Nanobody mutants against a bacterial carboxymuconolactone decarboxylase-like domain-containing protein

Target, the carboxymuconolactone decarboxylase-like domain-containing protein: MKKKSGLPFSYNRFQEEFPEIEKQYDQLARKCHASGPLNEKTRRLIKLGMAIGSNSEGAIKSHTRRALALGITPKEIRHAVLLGLTTIGFPKMVAALNWAHEALEEGPIKHQRGD

Starting nanobody, numbered sequentially along the chain: QVQLVESGGGLVQAGDSLRLSCAASGRIDSRYAMAWFRQAPGKEREFVAAIYLRGGNTYYADSVRGRFTISKDNAKNTVNLRMNSLKSEDTAIYYCAARLARLYDGTDPRDPNLYWGQGTQVTVSS

Predicted structure:
């Protein structure tokens, strides 16, 4: 399946099967981003940290590529992953690091979404 | 043993187009990002454009966005920079650079682990 959007395969399937729900979800995510004082780089790093904490391959890859598109560097992304060592443990941190590296090799996402 | 060789530099008039090429040898493969930097006389080396070899994703310095296009030719293991609408301020030595993408810090020319070519001169006259 193609990777044009840079979103996880399961998210693209969700969008295809439940387009109106996905539309409302995307709009809610945009409202969450707009409802407080944090700047965009800060919000993106927080979202990446949440993905790392959840240890979700799709989320880690997606948010890594979104961070790159905003000018967040690979060094900053690797640092965000490393911060997980003392929260999620070494095996999970290494898994997150490997997934982030795969996303870094793909490069920045071309089209941003609300979340 | 990574080697990068730039070609295609020269003297052109403002408004003209020029194509630079960077031939990569050694172990440059899809794990790498490749970039162009430039250095004008008396100035520090600055970022121009980059391409991630696995995904083909590109990005550009603001000063060249819309005028320059970076692309890859996997068959020839080269990265090209097509420069349109050249201005006198584009005059510089253009350098090709490469780094493993997972370690590539983007726009910073001071990364000691970047592989560098020898550079090719581009001169844009009025």
């Amino acid at each position: 399946m193609k990777k044009k959007s840079g979103l996880p395969f399961s998210y693209n399937r969700f969008q295809e099967e439940f387009p109106e729900i996905e539309k409302q979800y995307d709009q809610l995510a945009r409202k969450c981003h707009a409802s407080g004082p944090l700047n965009e780089k800060t919000r993106r790093l927080i979202k990446l940290g949440m993905a790392i904490g959840s240890n979700s391959e799709g989320a880690i890859k997606s948010h890594t590529r979104r961070a790159l598109a905003l000018g967040i560097t690979p060094k900053e992304i690797r640092h965000a992953v490393l911060l997980g060592l003392t929260t999620i443990g070494f095996p999970k941190m290494v898994a997150a690091l490997n997934w982030a590296h795969e996303a870094l090799e793909e490069g920045p996402i071309k089209h941003q979404r609300g979340d | 043993q990574v080697q990068l060789v730039e070609s295609g530099g020269g003297l052109v008039q403002a408004g003209d187009s020029l194509r630079l090429s960077c031939a990569a040898s050694g172990r440059i493969d899809s794990r790498y990002a490749m970039a162009w930097f430039r250095q004008a006389p008396g100035k520090e080396r600055e970022f121009v454009a980059a391409i991630y070899l696995r995904g083909g994703n590109t990005y550009y310095a603001d000063s060249v966005r819309g005028r320059f296009t970076i692309s890859k030719d996997n068959a020839k293991n080269t990265v090209n920079l097509r420069m349109n609408s050249l201005k006198s301020e584009d005059t510089a030595i253009y350098y090709c650079a490469a780094r493993l993408a997972r370690l590539y810090d983007g726009t910073d020319p001071r990364d000691p682990n970047l592989y560098w070519g020898q550079g090719t001169q581009v001169t844009v006259s009025s």

All structures and binding outcomes here are computed predictions, and none comes from an experiment.

The first mutant combines Ala101Asn and Asp105Phe in the binder's CDR3. Ala101 rests against the target's Glu105, while Asp105 grazes the target's Thr73, Pro74 and Lys75. The mutant is expected to be a much weaker binder than the starting design. It has no reliable pose. Both side chains grow, so crowding is possible.

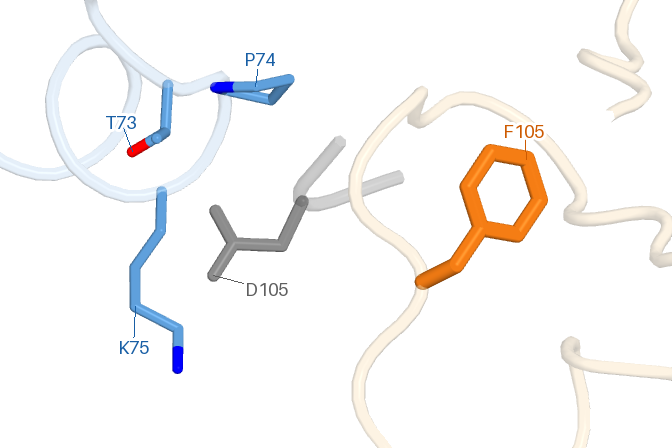
Asp105Phe is overlaid on the earlier pose near target Thr73, Pro74 and Lys75, with the old side chain gray, the new one orange and target residues blue. Here and below, any dashes link polar atoms that lie close in one sampled model; the description keeps to bonds found in a majority of the models.

Next come Arg99Ile, Leu100Pro and Tyr104Val, all in CDR3. Arg99 and Leu100 make no lasting target contact, and Tyr104 brushes the target's Pro74. A weaker binder is expected. Its placement is uncertain. Proline restricts the backbone and could reshape the loop, though the other replacements may matter too.

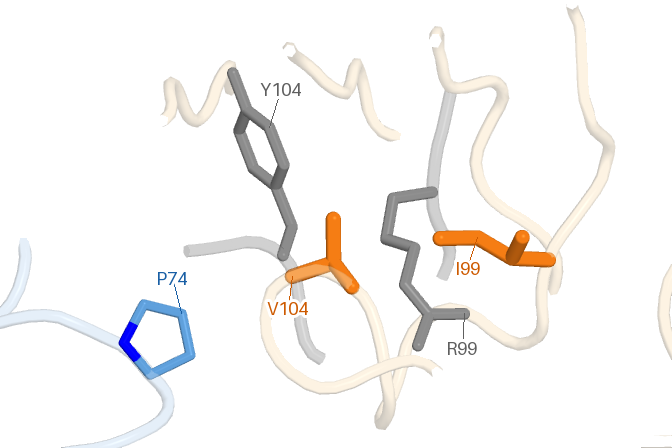
Tyr104Val and Arg99Ile are shown with target Pro74.

Arg54Tyr in CDR2 is paired with Asp105Phe. Arg54 lies against the target's Glu105 and Glu106, forming a salt bridge with the former, and Asp105 skims the target's Thr73 to Lys75. This pair is expected to make a much weaker binder. No dependable pose emerges. Phe105 is shared with the first mutant, which casts suspicion on it without isolating it.

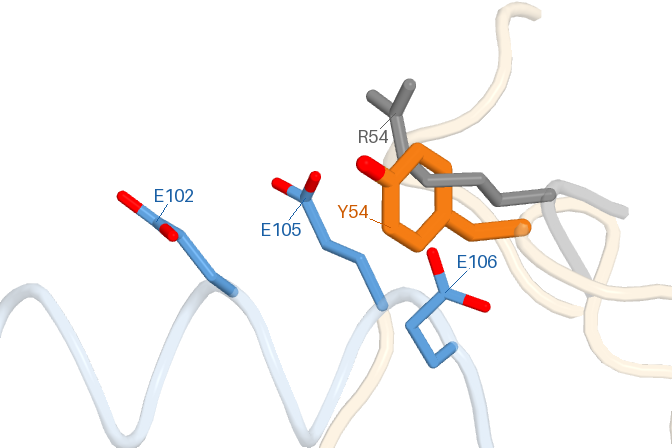
Arg54Tyr is overlaid on the earlier pose near target Glu102, Glu105 and Glu106.

Tyr52Phe and Arg102Phe alter CDR2 and CDR3 together. Tyr52 sits on the target's Gly107 and Pro108. Arg102 meets the target's His101 and Leu104, and its backbone hydrogen-bonds to the target's Arg78. The result is expected to be a weaker binder, with no trustworthy pose. Losing a hydroxyl and a positive charge may be costly beside this acidic stretch of target.

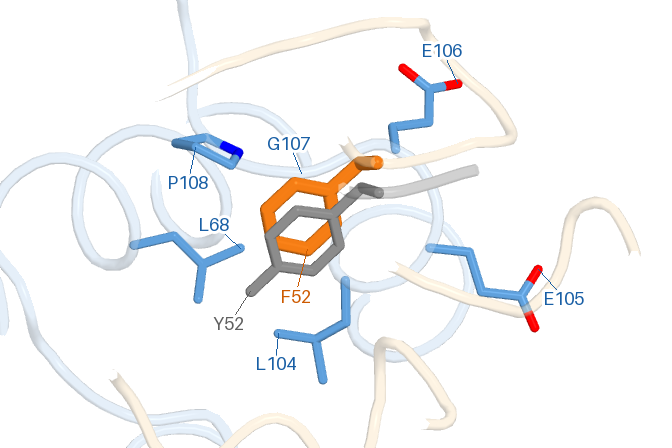
Tyr52Phe is shown with target Leu68 and Leu104 through Pro108.

Another mutant carries Arg31Lys in CDR1, Tyr52Leu and Asp105Thr. Arg31 contacts the target's Glu105, Tyr52 covers its Gly107 and Pro108, and Asp105 lightly meets its Thr73 to Lys75. The expectation is a much weaker binder. The model cannot place it confidently. Leucine lacks tyrosine's flat face, which may suit the target's glycine and proline.

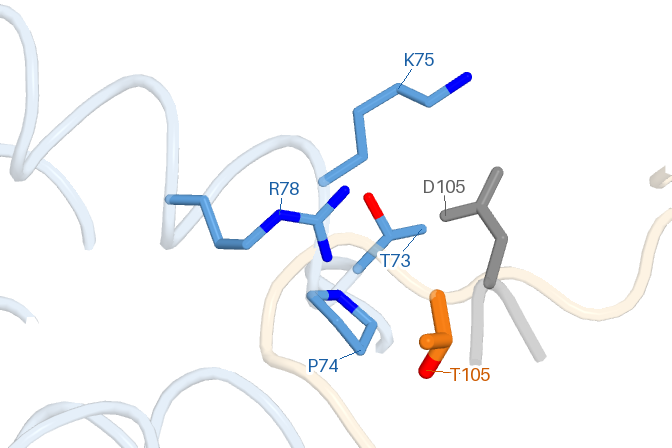
Asp105Thr is overlaid on the earlier pose near target Thr73, Pro74, Lys75 and Arg78.

Leu103Tyr and Asp105Ser both fall in CDR3. Leu103 only just reaches the target's Arg78, and Asp105 grazes its Thr73 to Lys75. This mutant is expected to be a much stronger binder and becomes the best design so far, so both replacements carry forward.

Tyr103 now packs against the target's Arg78, while Ser105 brushes only the target's Pro74. In CDR2, Tyr52 gains contact with the target's Glu105, and Tyr59 hydrogen-bonds to the backbone of the target's Pro108 and leans on its Lys110. The binder's Arg102 gives up the target's Leu104. An aromatic ring is a good partner for arginine's flat, charged end, and a small serine may let the loop settle, but the two effects cannot be separated.

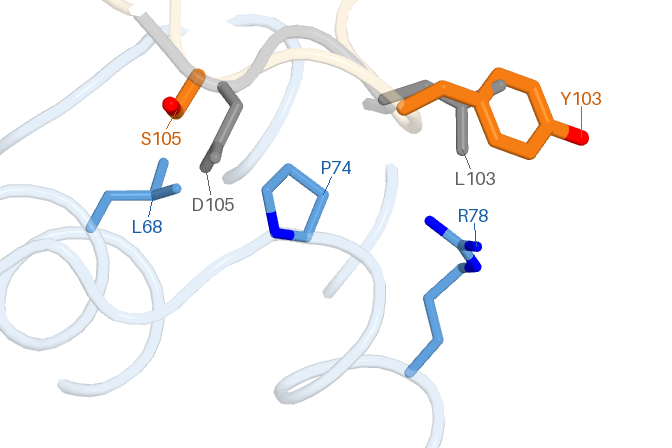
Asp105Ser and Leu103Tyr are shown with target Leu68, Pro74 and Arg78, with the old binder overlaid on the new pose.

Tyr103Trp and Ser105Leu revisit those positions, where Tyr103 lies on the target's Arg78 and Ser105 skims its Pro74. Against the new best design so far, a much weaker binder is expected. No credible pose is found, perhaps because there is too little room for the added bulk.

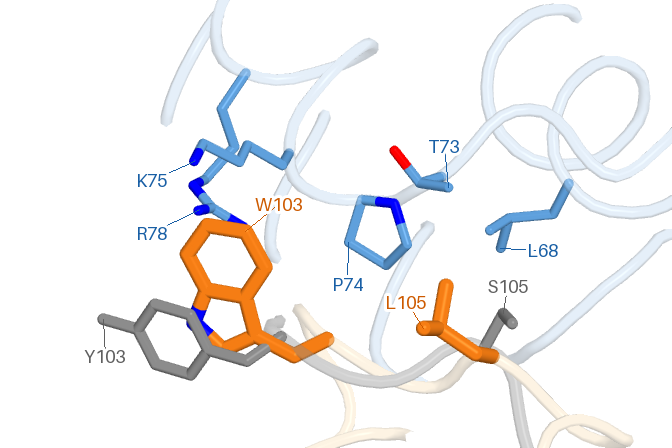
Tyr103Trp and Ser105Leu are overlaid on the earlier pose near target Pro74 and Arg78.

Arg54Gly comes with Tyr104Trp. Arg54 contacts the target's Glu106 and forms a salt bridge with its Glu105, while Tyr104 grazes its Pro74. Together they are expected to give a much weaker binder. The pose is unresolved. Glycine could loosen CDR2, or tryptophan could crowd CDR3.

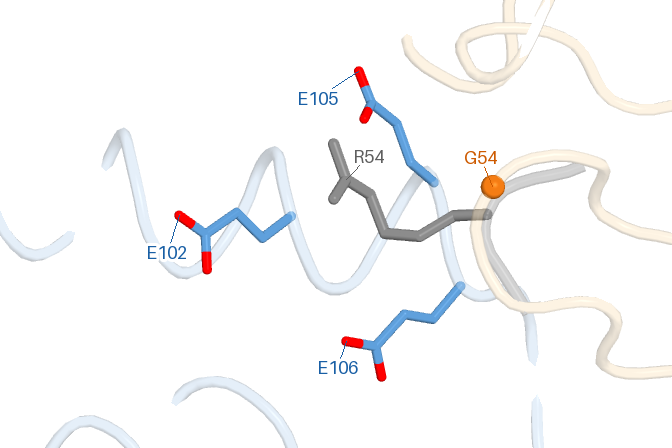
Arg54Gly is shown with target Glu102, Glu105 and Glu106.

The next replacements are Tyr52Arg, Tyr59Gly and Tyr104Val. Tyr52 spans the target's Glu105 to Pro108, Tyr59 holds its Pro108 and Lys110, and Tyr104 brushes its Pro74. This combination is expected to be a much weaker binder and has no reliable placement. Removing both CDR2 rings probably strips away the surface that supports the target's loop.

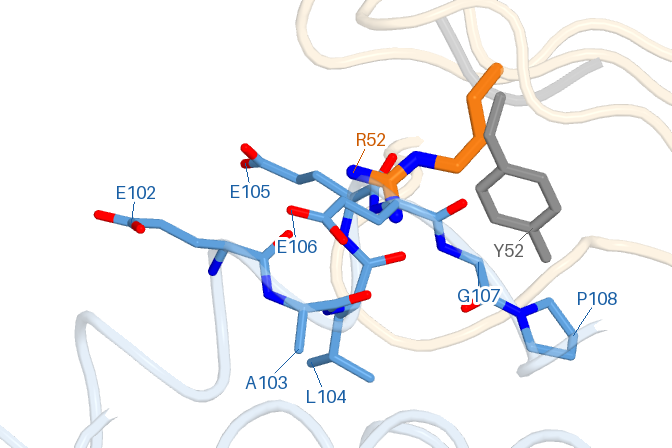
Tyr52Arg is overlaid on the earlier pose near target Glu102 through Pro108.

Tyr52His and Tyr59Val change the same tyrosines, which line the target from Glu105 to Lys110, and Arg102Phe joins them. In the best design so far, Arg102 contacts the target's His101, forms a salt bridge with its Glu105 and makes a backbone hydrogen bond to its Arg78. A much weaker binder is again expected, without a settled pose. Valine cannot supply Tyr59's hydroxyl, nor phenylalanine the charge, and either loss could contribute.

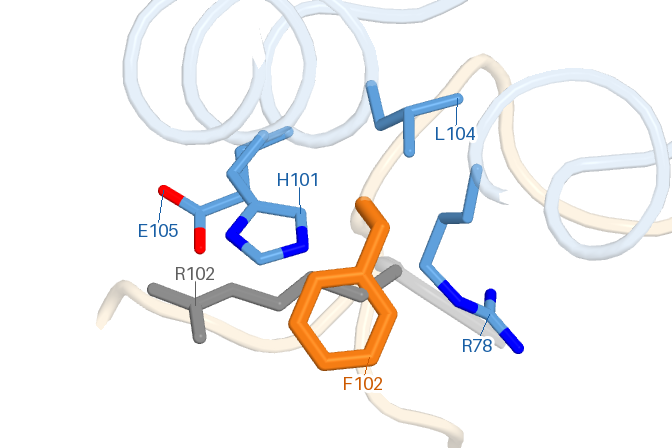
Arg102Phe is overlaid on the earlier pose near target Arg78, His101, Leu104 and Glu105.

Tyr103Arg, Tyr104Glu and Ser105Ala rewrite a run of CDR3. Tyr103 rests on the target's Arg78, and the other two lightly touch its Pro74. The mutant is expected to be a much weaker binder. Its contacts cannot be assigned, but arginine at 103 would put a positive charge beside the target's Arg78, where repulsion is plausible.

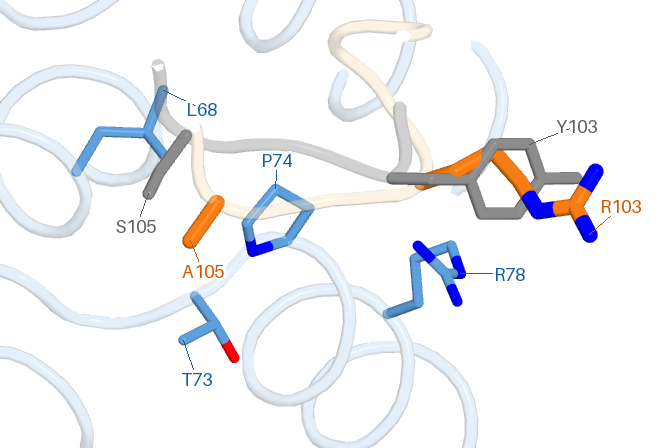
Tyr103Arg and Ser105Ala are shown with target Leu68, Thr73, Pro74 and Arg78.

Tyr52Ser is combined with Tyr104Phe. Tyr52 covers the target's Glu105 to Pro108, whereas Tyr104 just reaches its Pro74. The two are expected to yield a much weaker binder, and no convincing pose appears. Losing the broadly contacting ring at 52 seems a likelier cause than losing a peripheral hydroxyl at 104.

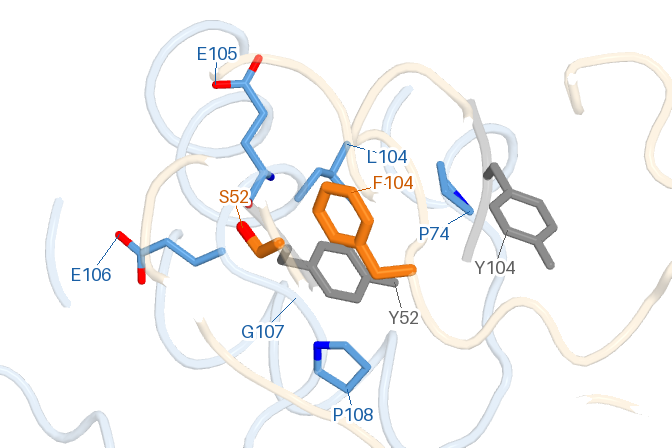
Tyr52Ser and Tyr104Phe are overlaid on the earlier pose near target Pro74 and Leu104 through Pro108.

Arg102Tyr, Tyr103Trp and Ser105Asn follow. Arg102 engages the target's Arg78, His101 and Glu105, Tyr103 lies against its Arg78, and Ser105 skims its Pro74. Here the expectation is a much weaker binder. Tyr102 keeps the backbone bond to the target's Arg78 and packs against its His101, Leu104 and Glu105, but a hydrogen bond to Glu105 replaces the salt bridge. Trp103 merely grazes the target's Pro74 and Arg78, and Asn105 its Thr73 and Pro74. The added contacts apparently fail to offset the lost charge and looser fit at 103.

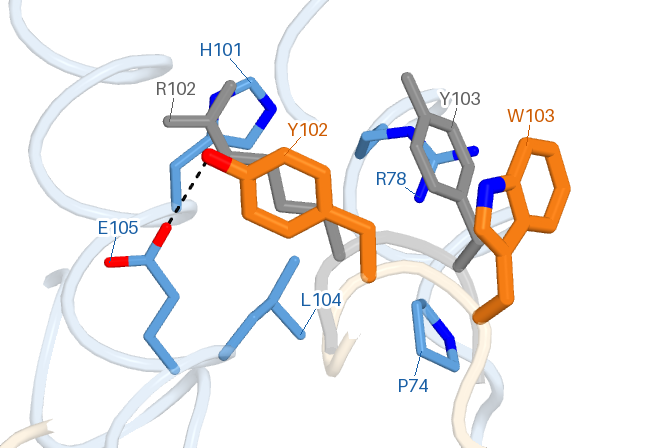
Arg102Tyr and Tyr103Trp are shown with target Pro74, Arg78, His101, Leu104 and Glu105.

Ser30Arg, Tyr59His and Tyr103His change one residue in each CDR. Ser30 brushes the target's Glu105, Tyr59 holds its Pro108 and Lys110, and Tyr103 meets its Arg78. This mutant is expected to be a much weaker binder. Arg30 still only grazes the target's Glu105. His59 stays on the target's Pro108 but loses the hydrogen bond and the Lys110 contact, and His103 scarcely reaches the target's Pro74 and Arg78. Histidine is probably too short to stand in for these tyrosines.

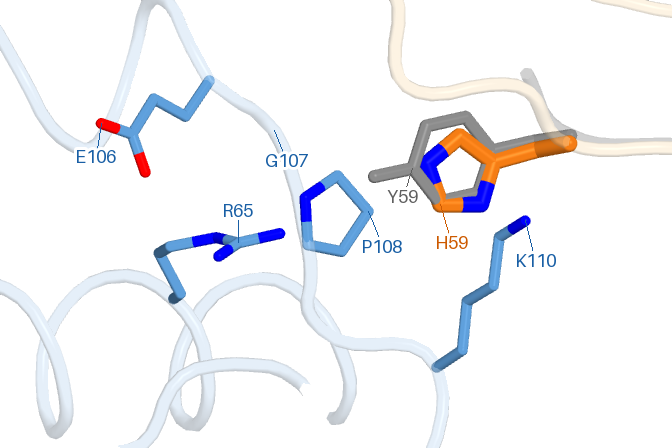
Tyr59His is shown with target Arg65, Glu106, Gly107, Pro108 and Lys110.

Thr58Gln in CDR2 accompanies Arg102Leu. Thr58 lightly touches the target's Lys110, and Arg102 contacts its Arg78, His101 and Glu105. A much weaker binder is expected, with its position left uncertain. Leucine cannot pair with the target's Glu105, a plausible cost, although Gln58 may share the blame.

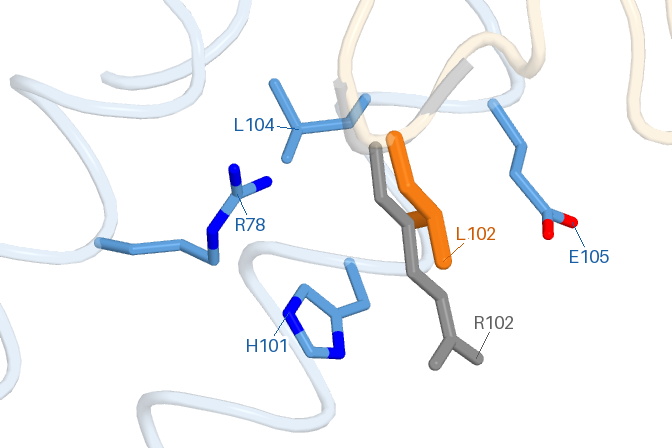
Arg102Leu is shown with target Arg78, His101, Leu104 and Glu105.

Arg31Gln and Arg54Lys replace two arginines that contact the target's Glu105. Arg54 forms a salt bridge there and also meets the target's Glu106. The pair is expected to produce a much weaker binder. Lys54 keeps the salt bridge but loses the target's Glu106, and Gln31 only skims its Glu105. Tyr52 also loses the target's Glu105, and Tyr59 loses its hydrogen bond and its contact with the target's Lys110. The salt bridge at 54 seems insufficient once the rest of CDR2 loosens.

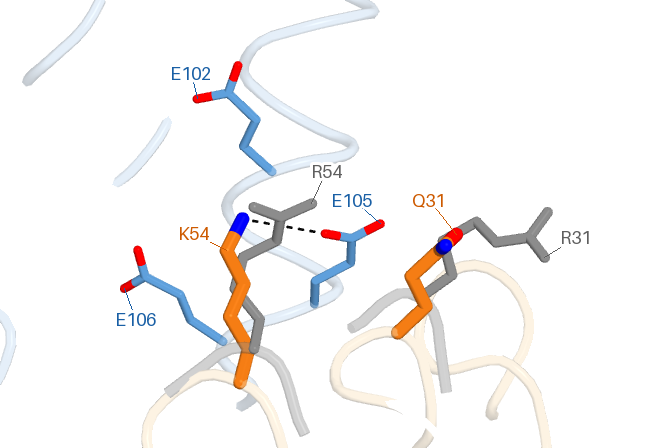
Arg54Lys and Arg31Gln are shown with target Glu102, Glu105 and Glu106.

Ala101Leu, Arg102Val and Tyr104Ile put branched hydrophobic residues into CDR3. Ala101 sits against the target's Glu105, Arg102 engages its Arg78, His101 and Glu105, and Tyr104 grazes its Pro74. The outcome is expected to be a much weaker binder. There is no dependable pose. Surrounding a glutamate with greasy side chains while removing a charged partner is probably unfavorable.

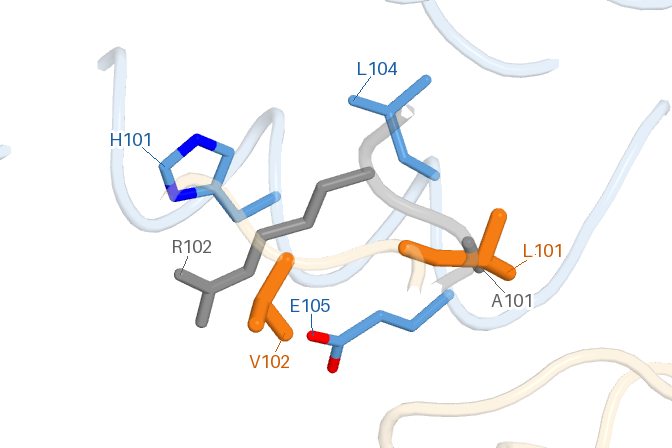
Arg102Val and Ala101Leu are overlaid on the earlier pose near target His101, Leu104 and Glu105.

Arg54Ser is combined with Arg99Ala and Leu114Ile in CDR3. Arg54 contacts the target's Glu106 and forms a salt bridge with its Glu105, while Arg99 and Leu114 have no persistent target contact. This mutant is expected to be a stronger binder, and all three replacements are kept. Ser54 still rests against the target's Glu105, without the salt bridge, and Ala99 and Ile114 remain out of steady contact. The contacts do not explain the gain. A change in loop shape is possible, but no single replacement can take the credit.

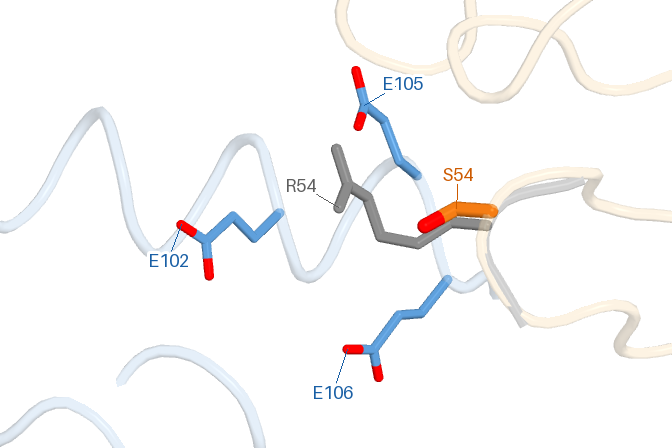
Arg54Ser is shown with target Glu102, Glu105 and Glu106.

That mutant is the best design overall, carrying Arg54Ser, Arg99Ala, Leu103Tyr, Asp105Ser and Leu114Ile. It is expected to be a much stronger binder than the starting design, though its modelled interface is only moderately confident.

Final sequence: QVQLVESGGGLVQAGDSLRLSCAASGRIDSRYAMAWFRQAPGKEREFVAAIYLSGGNTYYADSVRGRFTISKDNAKNTVNLRMNSLKSEDTAIYYCAAALARYYSGTDPRDPNIYWGQGTQVTVSS

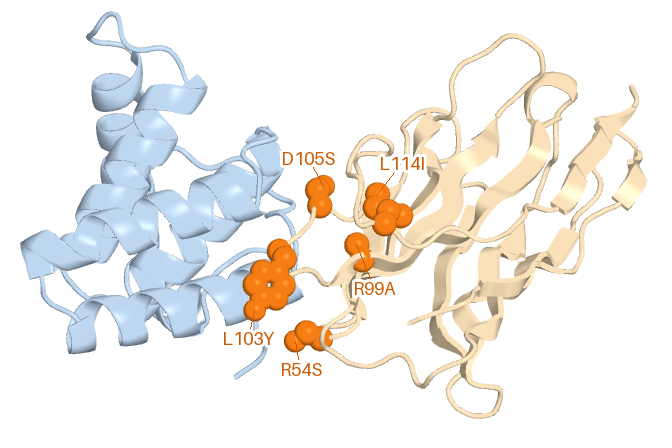
The final complex is shown with the target pale blue, the binder pale orange and side chains that differ from the start as orange spheres.

The predictions favor a binder that surrounds the target's Glu105 and supports the loop after it. In CDR2, that means Tyr52 lying along the target's Glu105 to Pro108, and Tyr59 packing against its Gly107, Pro108 and Lys110 while hydrogen-bonding to the Pro108 backbone. The binder's Asn57 hydrogen-bonds to the backbone of the target's Glu106, and the backbone of its Thr58 bonds to the target's Lys110. Serine can serve at binder position 54, so a salt bridge there appears dispensable.

In CDR3, the predictions favor a small Ala101 against the target's Glu105, a positive Arg102 that pairs with that glutamate and contacts the target's His101, Tyr103 against the target's Arg78, and a small Ser105. They disfavor mutants that replace Tyr52 or Tyr59, remove the charge at 102, exchange Tyr103 for tryptophan, histidine or arginine, or add bulk at 101 or 105. Every mutant carries several replacements, so these preferences are inferred from combinations.